# Side-chain swaps in a minibinder against an acetolactate synthase regulatory domain

The target was the acetolactate synthase 3 regulatory subunit domain protein from Maricaulaceae.

Target sequence: MTDTIEIAFRPAEGSVLRLIGLVERRGFEVRGLDLPAMRPDADARLKLSVRSREPGRSLETLGAQIARTHGVIGVQTRPAQAIAEGAS

Starting minibinder: EETLRFYLDPEEESEEKIKELKSQIKKLEEQIKKNPDNSFLKSELKSLKEYVKSRVKKVEKEIKEQQ

All structures and binding outcomes here came from computation, not from experiment.

## Candidate 1: p.Glu44Trp

The swap p.Glu44Trp sharply decreased predicted affinity relative to the starting design, the first parent. In the binder's second helix, Glu44 had hydrogen-bonded to the backbone of target Gly14 and Val16 and rested against target Met38. The candidate could not be docked reliably, suggesting that a bulky indole ring did not fit this backbone-lined site.

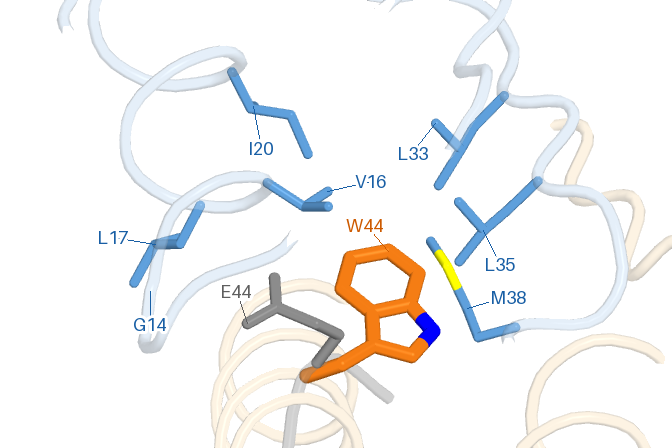
The p.Glu44Trp swap, old side chain in gray and new in orange, with target residues including Gly14, Val16 and Met38 in blue. Here and below, any dashes link polar atoms that lie close in one sampled model; a bond that most other predictions lack is treated as absent in the text.

## Candidate 2: p.Leu48Pro

With p.Leu48Pro, the design became a much poorer predicted binder. Leu48 had lain against target Val16 and Leu33, and no dependable binding mode remained. Proline lacks a backbone amide hydrogen, so it probably disturbed the second helix as well as removing hydrophobic contact.

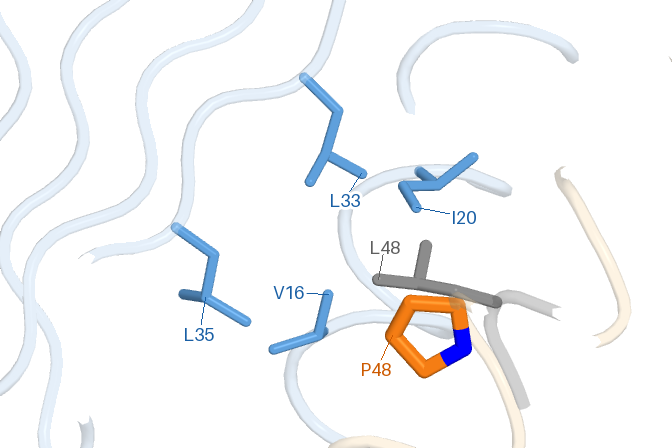
The p.Leu48Pro swap near target Val16, Ile20, Leu33 and Leu35.

## Candidate 3: p.Arg55Asn

The p.Arg55Asn swap was computed to be unfavorable. From the second helix, Arg55 had formed a salt bridge with target Glu24 and a hydrogen bond to the backbone of target Val30. The new complex was too uncertain to interpret, although asparagine's low helix propensity may have contributed.

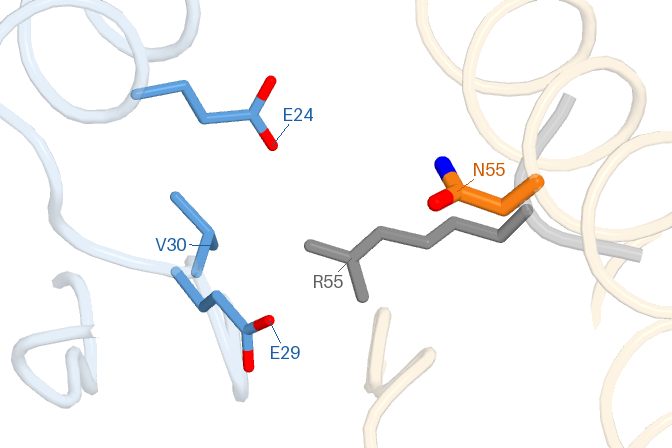
The p.Arg55Asn swap beside target Glu24, Glu29 and Val30.

## Candidate 4: p.Phe6Tyr + p.Asn38Leu

Together, p.Phe6Tyr + p.Asn38Leu were expected to reduce affinity greatly. Phe6, on the binder's strand, had paired backbone to backbone with target Leu33, while the loop residue Asn38 had hydrogen-bonded to the backbone of target Met38. The candidate had no reliable placement, and the added hydroxyl and lost amide could not be judged separately.

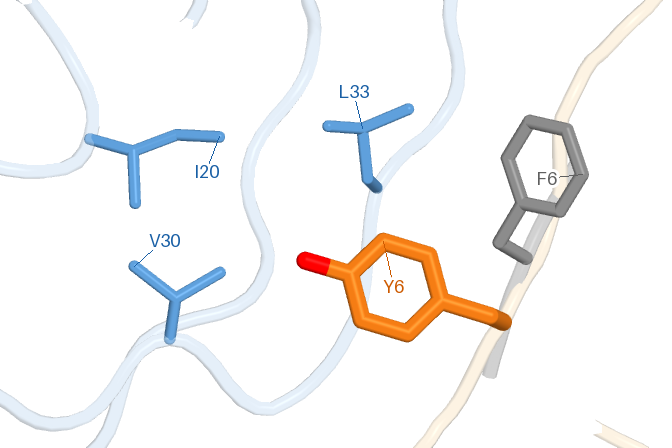
The p.Phe6Tyr swap with target Ile20, Val30 and Leu33.

## Candidate 5: p.Arg5Met + p.Phe6Lys + p.Leu8Met

Predicted affinity decreased steeply with p.Arg5Met + p.Phe6Lys + p.Leu8Met. Arg5 had formed a salt bridge with target Asp34, and Phe6 and Leu8 had made backbone hydrogen bonds with target Leu33 and Arg31, respectively. No trustworthy complex emerged. Losing the charge pair or placing lysine beside a hydrophobic surface could each have been responsible.

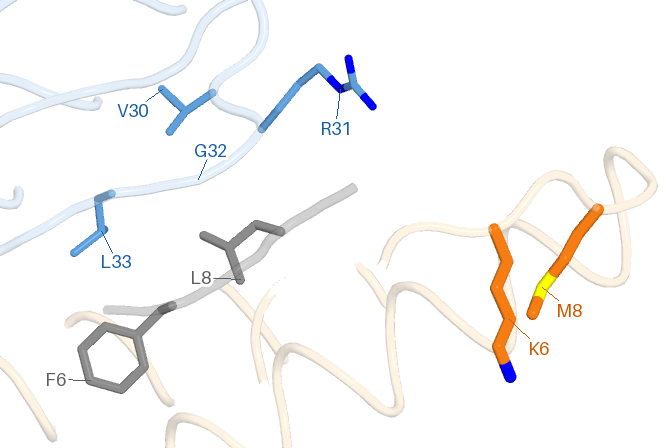
The p.Leu8Met and p.Phe6Lys swaps, laid onto the parent's pose, near target Arg31 and Leu33.

## Candidate 6: p.Glu1Ser + p.Tyr51Phe

The pair p.Glu1Ser + p.Tyr51Phe gave a better predicted binder, which became the parent. In the second helix, Phe51 kept tyrosine's packing against target Leu17 and Ile20 but gave up its contact and hydrogen bond with target Glu24. Ser1 grazed target Ala37, whereas Glu1 had had no steady partner. The hydroxyl thus appeared dispensable, though either swap could have supplied the gain.

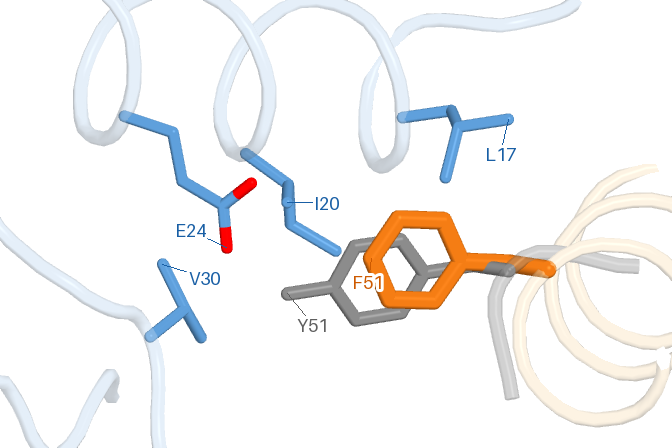
The p.Tyr51Phe swap near target Leu17, Ile20 and Glu24.

## Candidate 7: p.Phe51Val

The p.Phe51Val swap was computed to be strongly unfavorable. The parent's ring had covered target Leu17 and Ile20, and without it the binder's position was uncertain. Valine was probably too short to span this hydrophobic patch, and its branched beta carbon suits helices poorly.

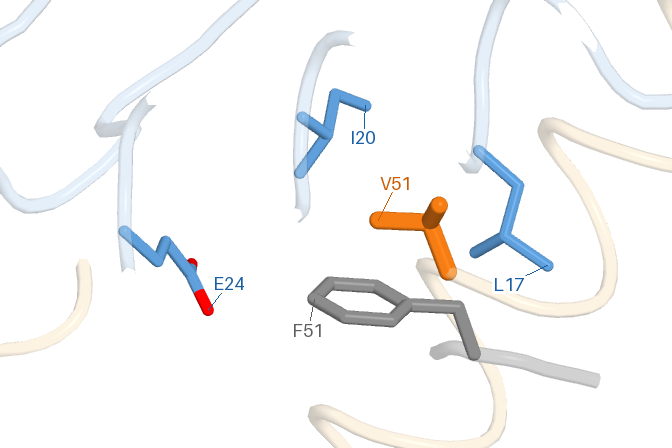
The p.Phe51Val swap beside target Leu17, Ile20 and Glu24.

## Candidate 8: p.Leu41Val

A large decrease in predicted affinity followed p.Leu41Val. Leu41, early in the second helix, had touched target Leu35 in the parent, and the candidate could not be placed convincingly. Since both side chains are hydrophobic, reach or helix preference seemed the likely difference.

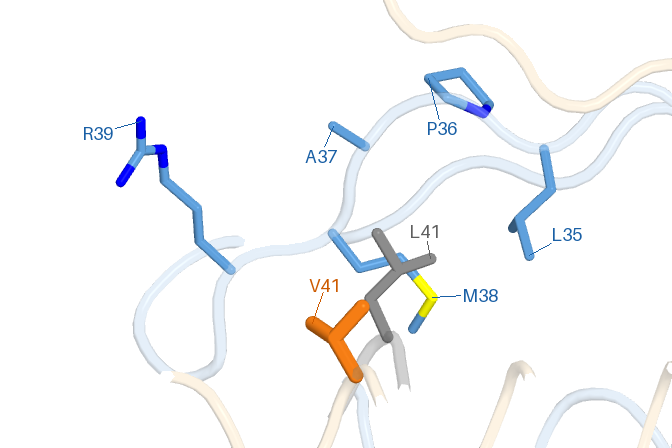
The p.Leu41Val swap with target Leu35, Ala37 and Met38.

## Candidate 9: p.Arg5Lys + p.Glu11His + p.Glu44Met

Combining p.Arg5Lys + p.Glu11His + p.Glu44Met made a far poorer predicted binder. Arg5 and the loop residue Glu11 had formed salt bridges with target Asp34 and Arg31, respectively, and Glu44 had bonded to the backbone of target Gly14 and Val16. The new contacts were unresolved. Methionine's inability to replace those hydrogen bonds was one possible cause among several.

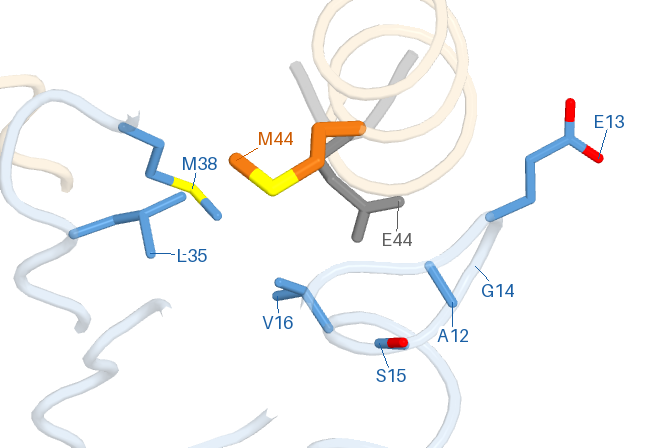
The p.Glu44Met swap near target Gly14, Val16 and Met38.

## Candidate 10: p.Arg55Tyr

The p.Arg55Tyr swap was expected to reduce affinity severely. Arg55 had paired with target Glu24, and the candidate yielded no well-defined complex. A rigid aromatic ring may have been hard to accommodate here, so the result did not establish a need for the charge.

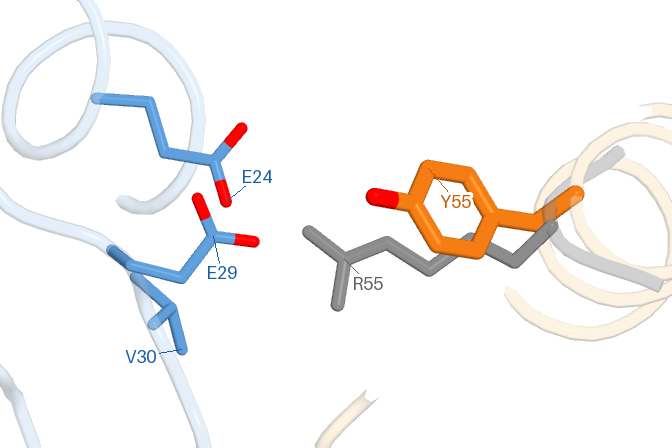
The p.Arg55Tyr swap, laid onto the parent's pose, with target Glu24, Glu29 and Val30.

## Candidate 11: p.Phe40Ile + p.Glu44Asn + p.Ser47Gly

Predicted affinity increased greatly with p.Phe40Ile + p.Glu44Asn + p.Ser47Gly, and all three second-helix swaps passed into the new parent. Where Glu44 had bonded to the backbone of target Gly14 and Val16, Asn44 bonded to that of Ala12, Ser15 and Val16, still resting against Val16 and Met38. An amide both donates and accepts hydrogen bonds, which plausibly suited this exposed backbone.

Ile40 kept contact with target Pro11 and exchanged target Pro40 for Ala12, while Gly47, like serine before it, only brushed target Leu17. Binder Ser43 gained contacts with target Glu13 and Gly14, and binder Leu41 with target Met38, although binder Leu8 left target Leu33. No single swap could be credited.

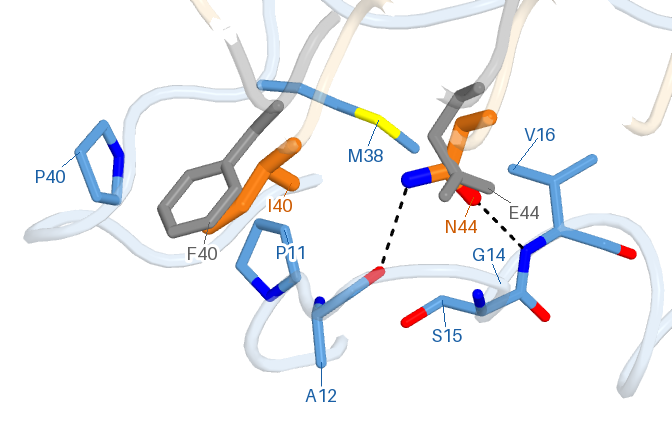
The p.Glu44Asn and p.Phe40Ile swaps with target Pro11, Ala12, Ser15, Val16 and Met38.

## Candidate 12: p.Phe6Ile + p.Leu8Gln + p.Phe51His

The set p.Phe6Ile + p.Leu8Gln + p.Phe51His was computed to be highly unfavorable. Ile6 held on to target Leu33 but lost Leu35, and Gln8 lost the backbone pairing with target Arg31. Of target Leu17, Ile20 and Glu24, His51 retained only Ile20. Binder Arg55 also lost its salt bridge to target Glu24. New packing by binder Tyr7 along the target strand apparently could not offset these losses.

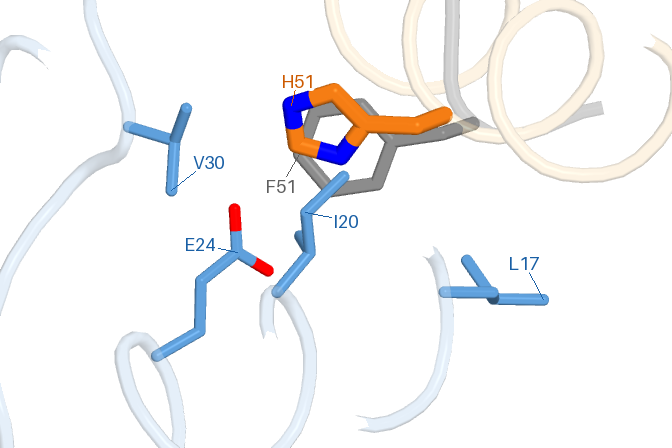
The p.Phe51His swap near target Leu17, Ile20 and Glu24.

## Candidate 13: p.Phe6Met

On its own, p.Phe6Met produced a poorer predicted binder. Met6 preserved the backbone bond and packing with target Leu33 but no longer touched target Leu35. Although binder Glu2 and Thr3 picked up contacts with target Ala37 and Pro36, the broad phenyl ring seemed to fill this site better than a flexible chain.

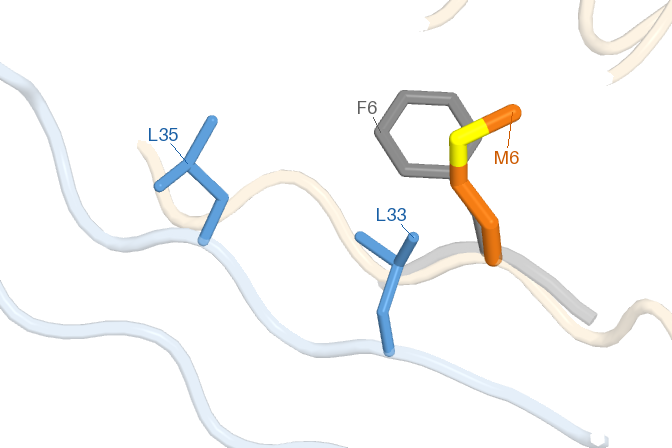
The p.Phe6Met swap beside target Leu33 and Leu35.

## Candidate 14: p.Glu11Ile + p.Ser43Val

With p.Glu11Ile + p.Ser43Val, predicted affinity decreased sharply. Glu11 had only skimmed target Arg31, and Ile11 found no lasting partner. Val43 still leaned on target Glu13 but lacked serine's hydrogen bond to the backbone of target Gly14, and binder Asn38 lost its bond to target Met38. The missing hydroxyl was a plausible cause, but was not tested alone.

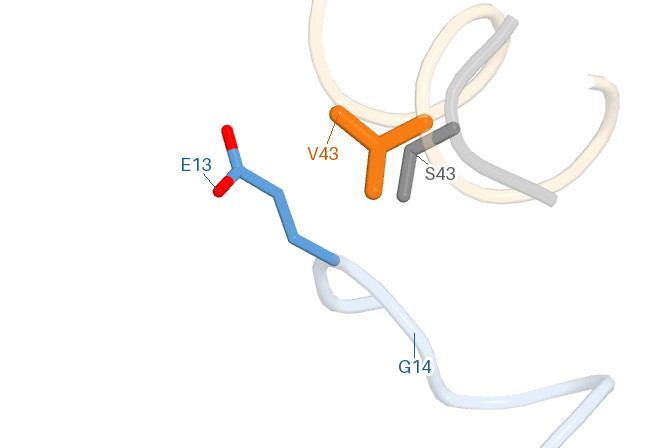
The p.Ser43Val swap with target Glu13 and Gly14.

## Candidate 15: p.Ser39Arg

The p.Ser39Arg swap left predicted affinity essentially unchanged, and the parent was kept. Near the start of the second helix, Ser39 had scarcely reached target Glu13, whereas Arg39 lay against it and formed a salt bridge. The cost of desolvating and ordering arginine may have cancelled the attraction.

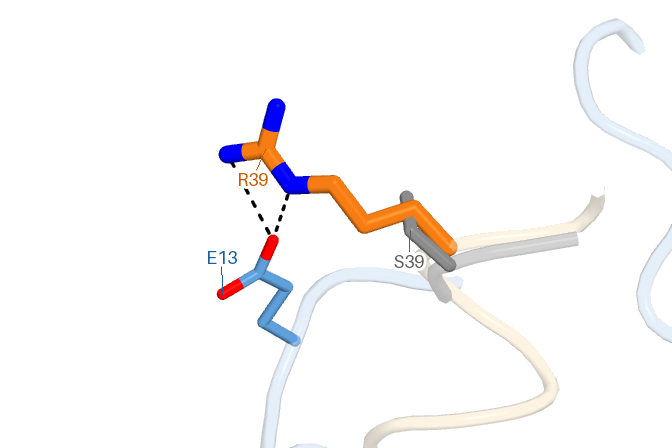
The p.Ser39Arg swap beside target Glu13.

## Candidate 16: p.Arg5Glu

The charge reversal p.Arg5Glu was expected to reduce affinity greatly. Arg5 had packed against target Asp34 in a salt bridge, but Glu5 put a negative charge beside that carboxylate. Repulsion in place of attraction was the simplest explanation, though binder Asn38 also lost its hydrogen bond to target Met38.

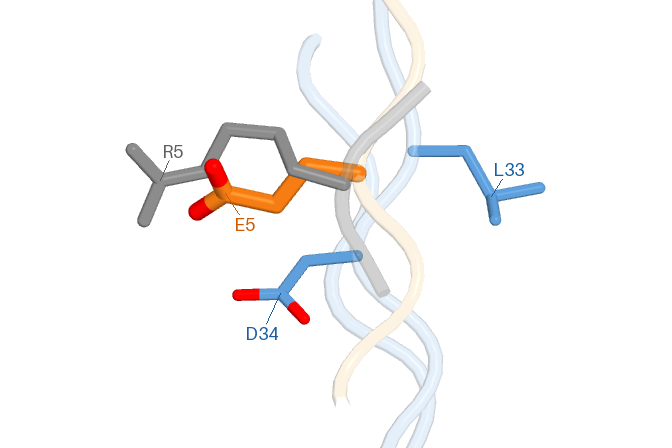
The p.Arg5Glu swap near target Leu33 and Asp34.

## Candidate 17: p.Arg55Leu

The p.Arg55Leu swap was computed to be favorable and was carried forward. Arg55 had formed salt bridges with target Glu24 and Glu29 and bonded to the backbone of target Val30, but had also sat near the positive target Arg53. Leu55 merely grazed Val30.

Elsewhere, binder Thr3 and Leu4 gained contacts with target Leu35 and Leu33, while binder Asp9 and Asn38 lost bonds to target Arg31 and Met38. Leucine may have relieved repulsion while supporting the helix better than asparagine or tyrosine, which had also removed the charge.

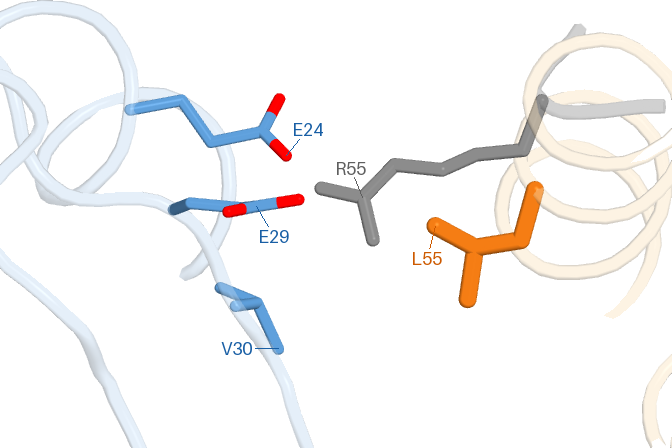
The p.Arg55Leu swap with target Glu24, Glu29 and Val30.

## Candidate 18: p.Leu8Gly

A much poorer predicted binder resulted from p.Leu8Gly. In the loop after the binder's strand, Gly8 kept the backbone pairing with target Arg31 but lost leucine's packing and additional hydrogen bonding to that residue. Less buried surface and a looser loop probably outweighed the contacts gained elsewhere.

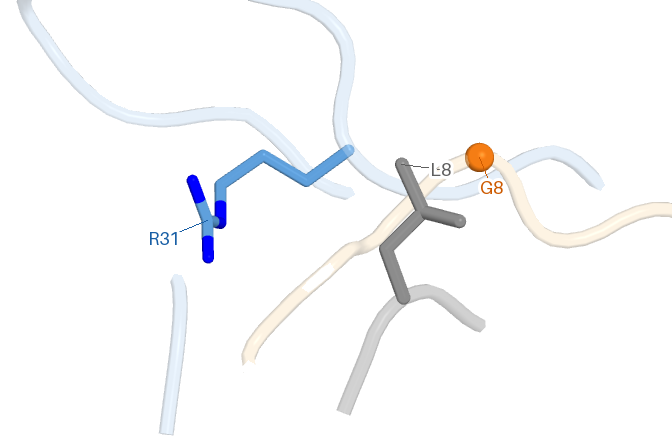
The p.Leu8Gly swap beside target Arg31, with the parent laid onto the new pose.

## Candidate 19: p.Leu4Ile

The p.Leu4Ile swap was expected to enhance affinity and was retained. Ile4 kept the backbone pairing with target Leu35 but lost leucine's contact with target Leu33. Binder Tyr7 settled against target Thr2 and Arg31, binder Thr3 shifted from target Leu35 to Pro36, and binder Arg5 lost its packing against target Asp34. These mixed changes did not clearly explain the gain, though isoleucine's preference for strands may have helped.

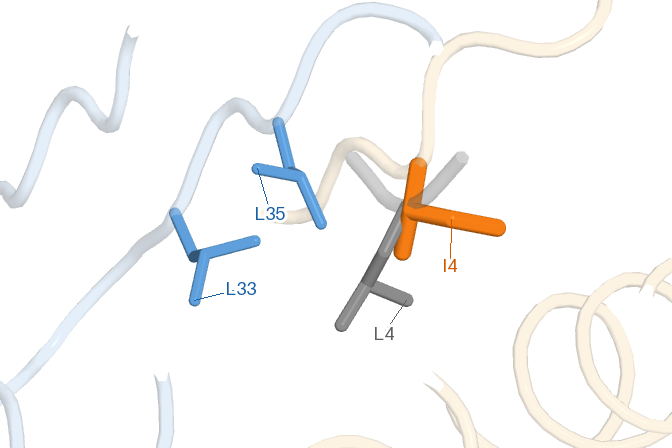
The p.Leu4Ile swap near target Leu33 and Leu35.

## The resulting design and what the target asked of it

Candidate 19 was the best overall and a far better predicted binder than the start, with a confidently modelled interface. It carried p.Glu1Ser + p.Leu4Ile + p.Phe40Ile + p.Glu44Asn + p.Ser47Gly + p.Tyr51Phe + p.Arg55Leu.

Final sequence: SETIRFYLDPEEESEEKIKELKSQIKKLEEQIKKNPDNSILKSNLKGLKEFVKSLVKKVEKEIKEQQ

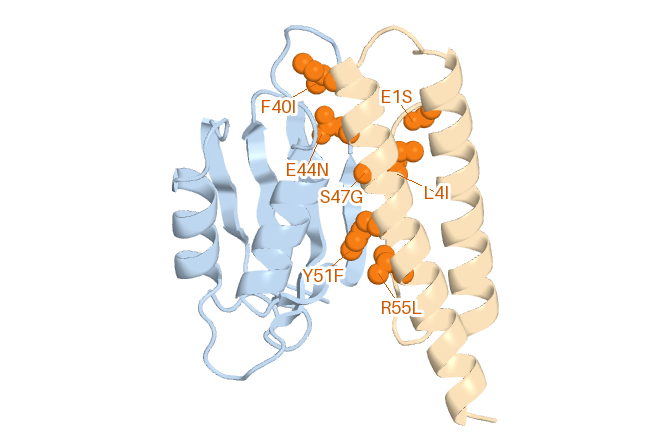
The whole final complex, with the target in pale blue, the binder in pale orange and side chains that differ from the start as orange spheres.

The predictions favored a binder strand and adjoining loop paired with the target backbone from Arg31 to Leu35. This binder segment did best with isoleucine at position 4, arginine at 5 opposite target Asp34, phenylalanine at 6 against target Leu33, and leucine at 8 against target Arg31.

On the binder's second helix, they favored small polar side chains, Ser43 and Asn44, for the target backbone from Ala12 to Val16. Hydrophobic Ile40, Leu41, Leu48 and Phe51 supplied the surrounding packing, and leucine outperformed a salt-bridging arginine at 55. Support for Ile40, Ser43, Asn44 and phenylalanine over tyrosine at 51 came only from combined swaps.

The predictions disfavored negative charge at binder position 5, replacing the phenyl ring at 6, glycine at 8, valine at 41 or 51, a bulky side chain at 44, proline at 48, and asparagine or tyrosine at 55.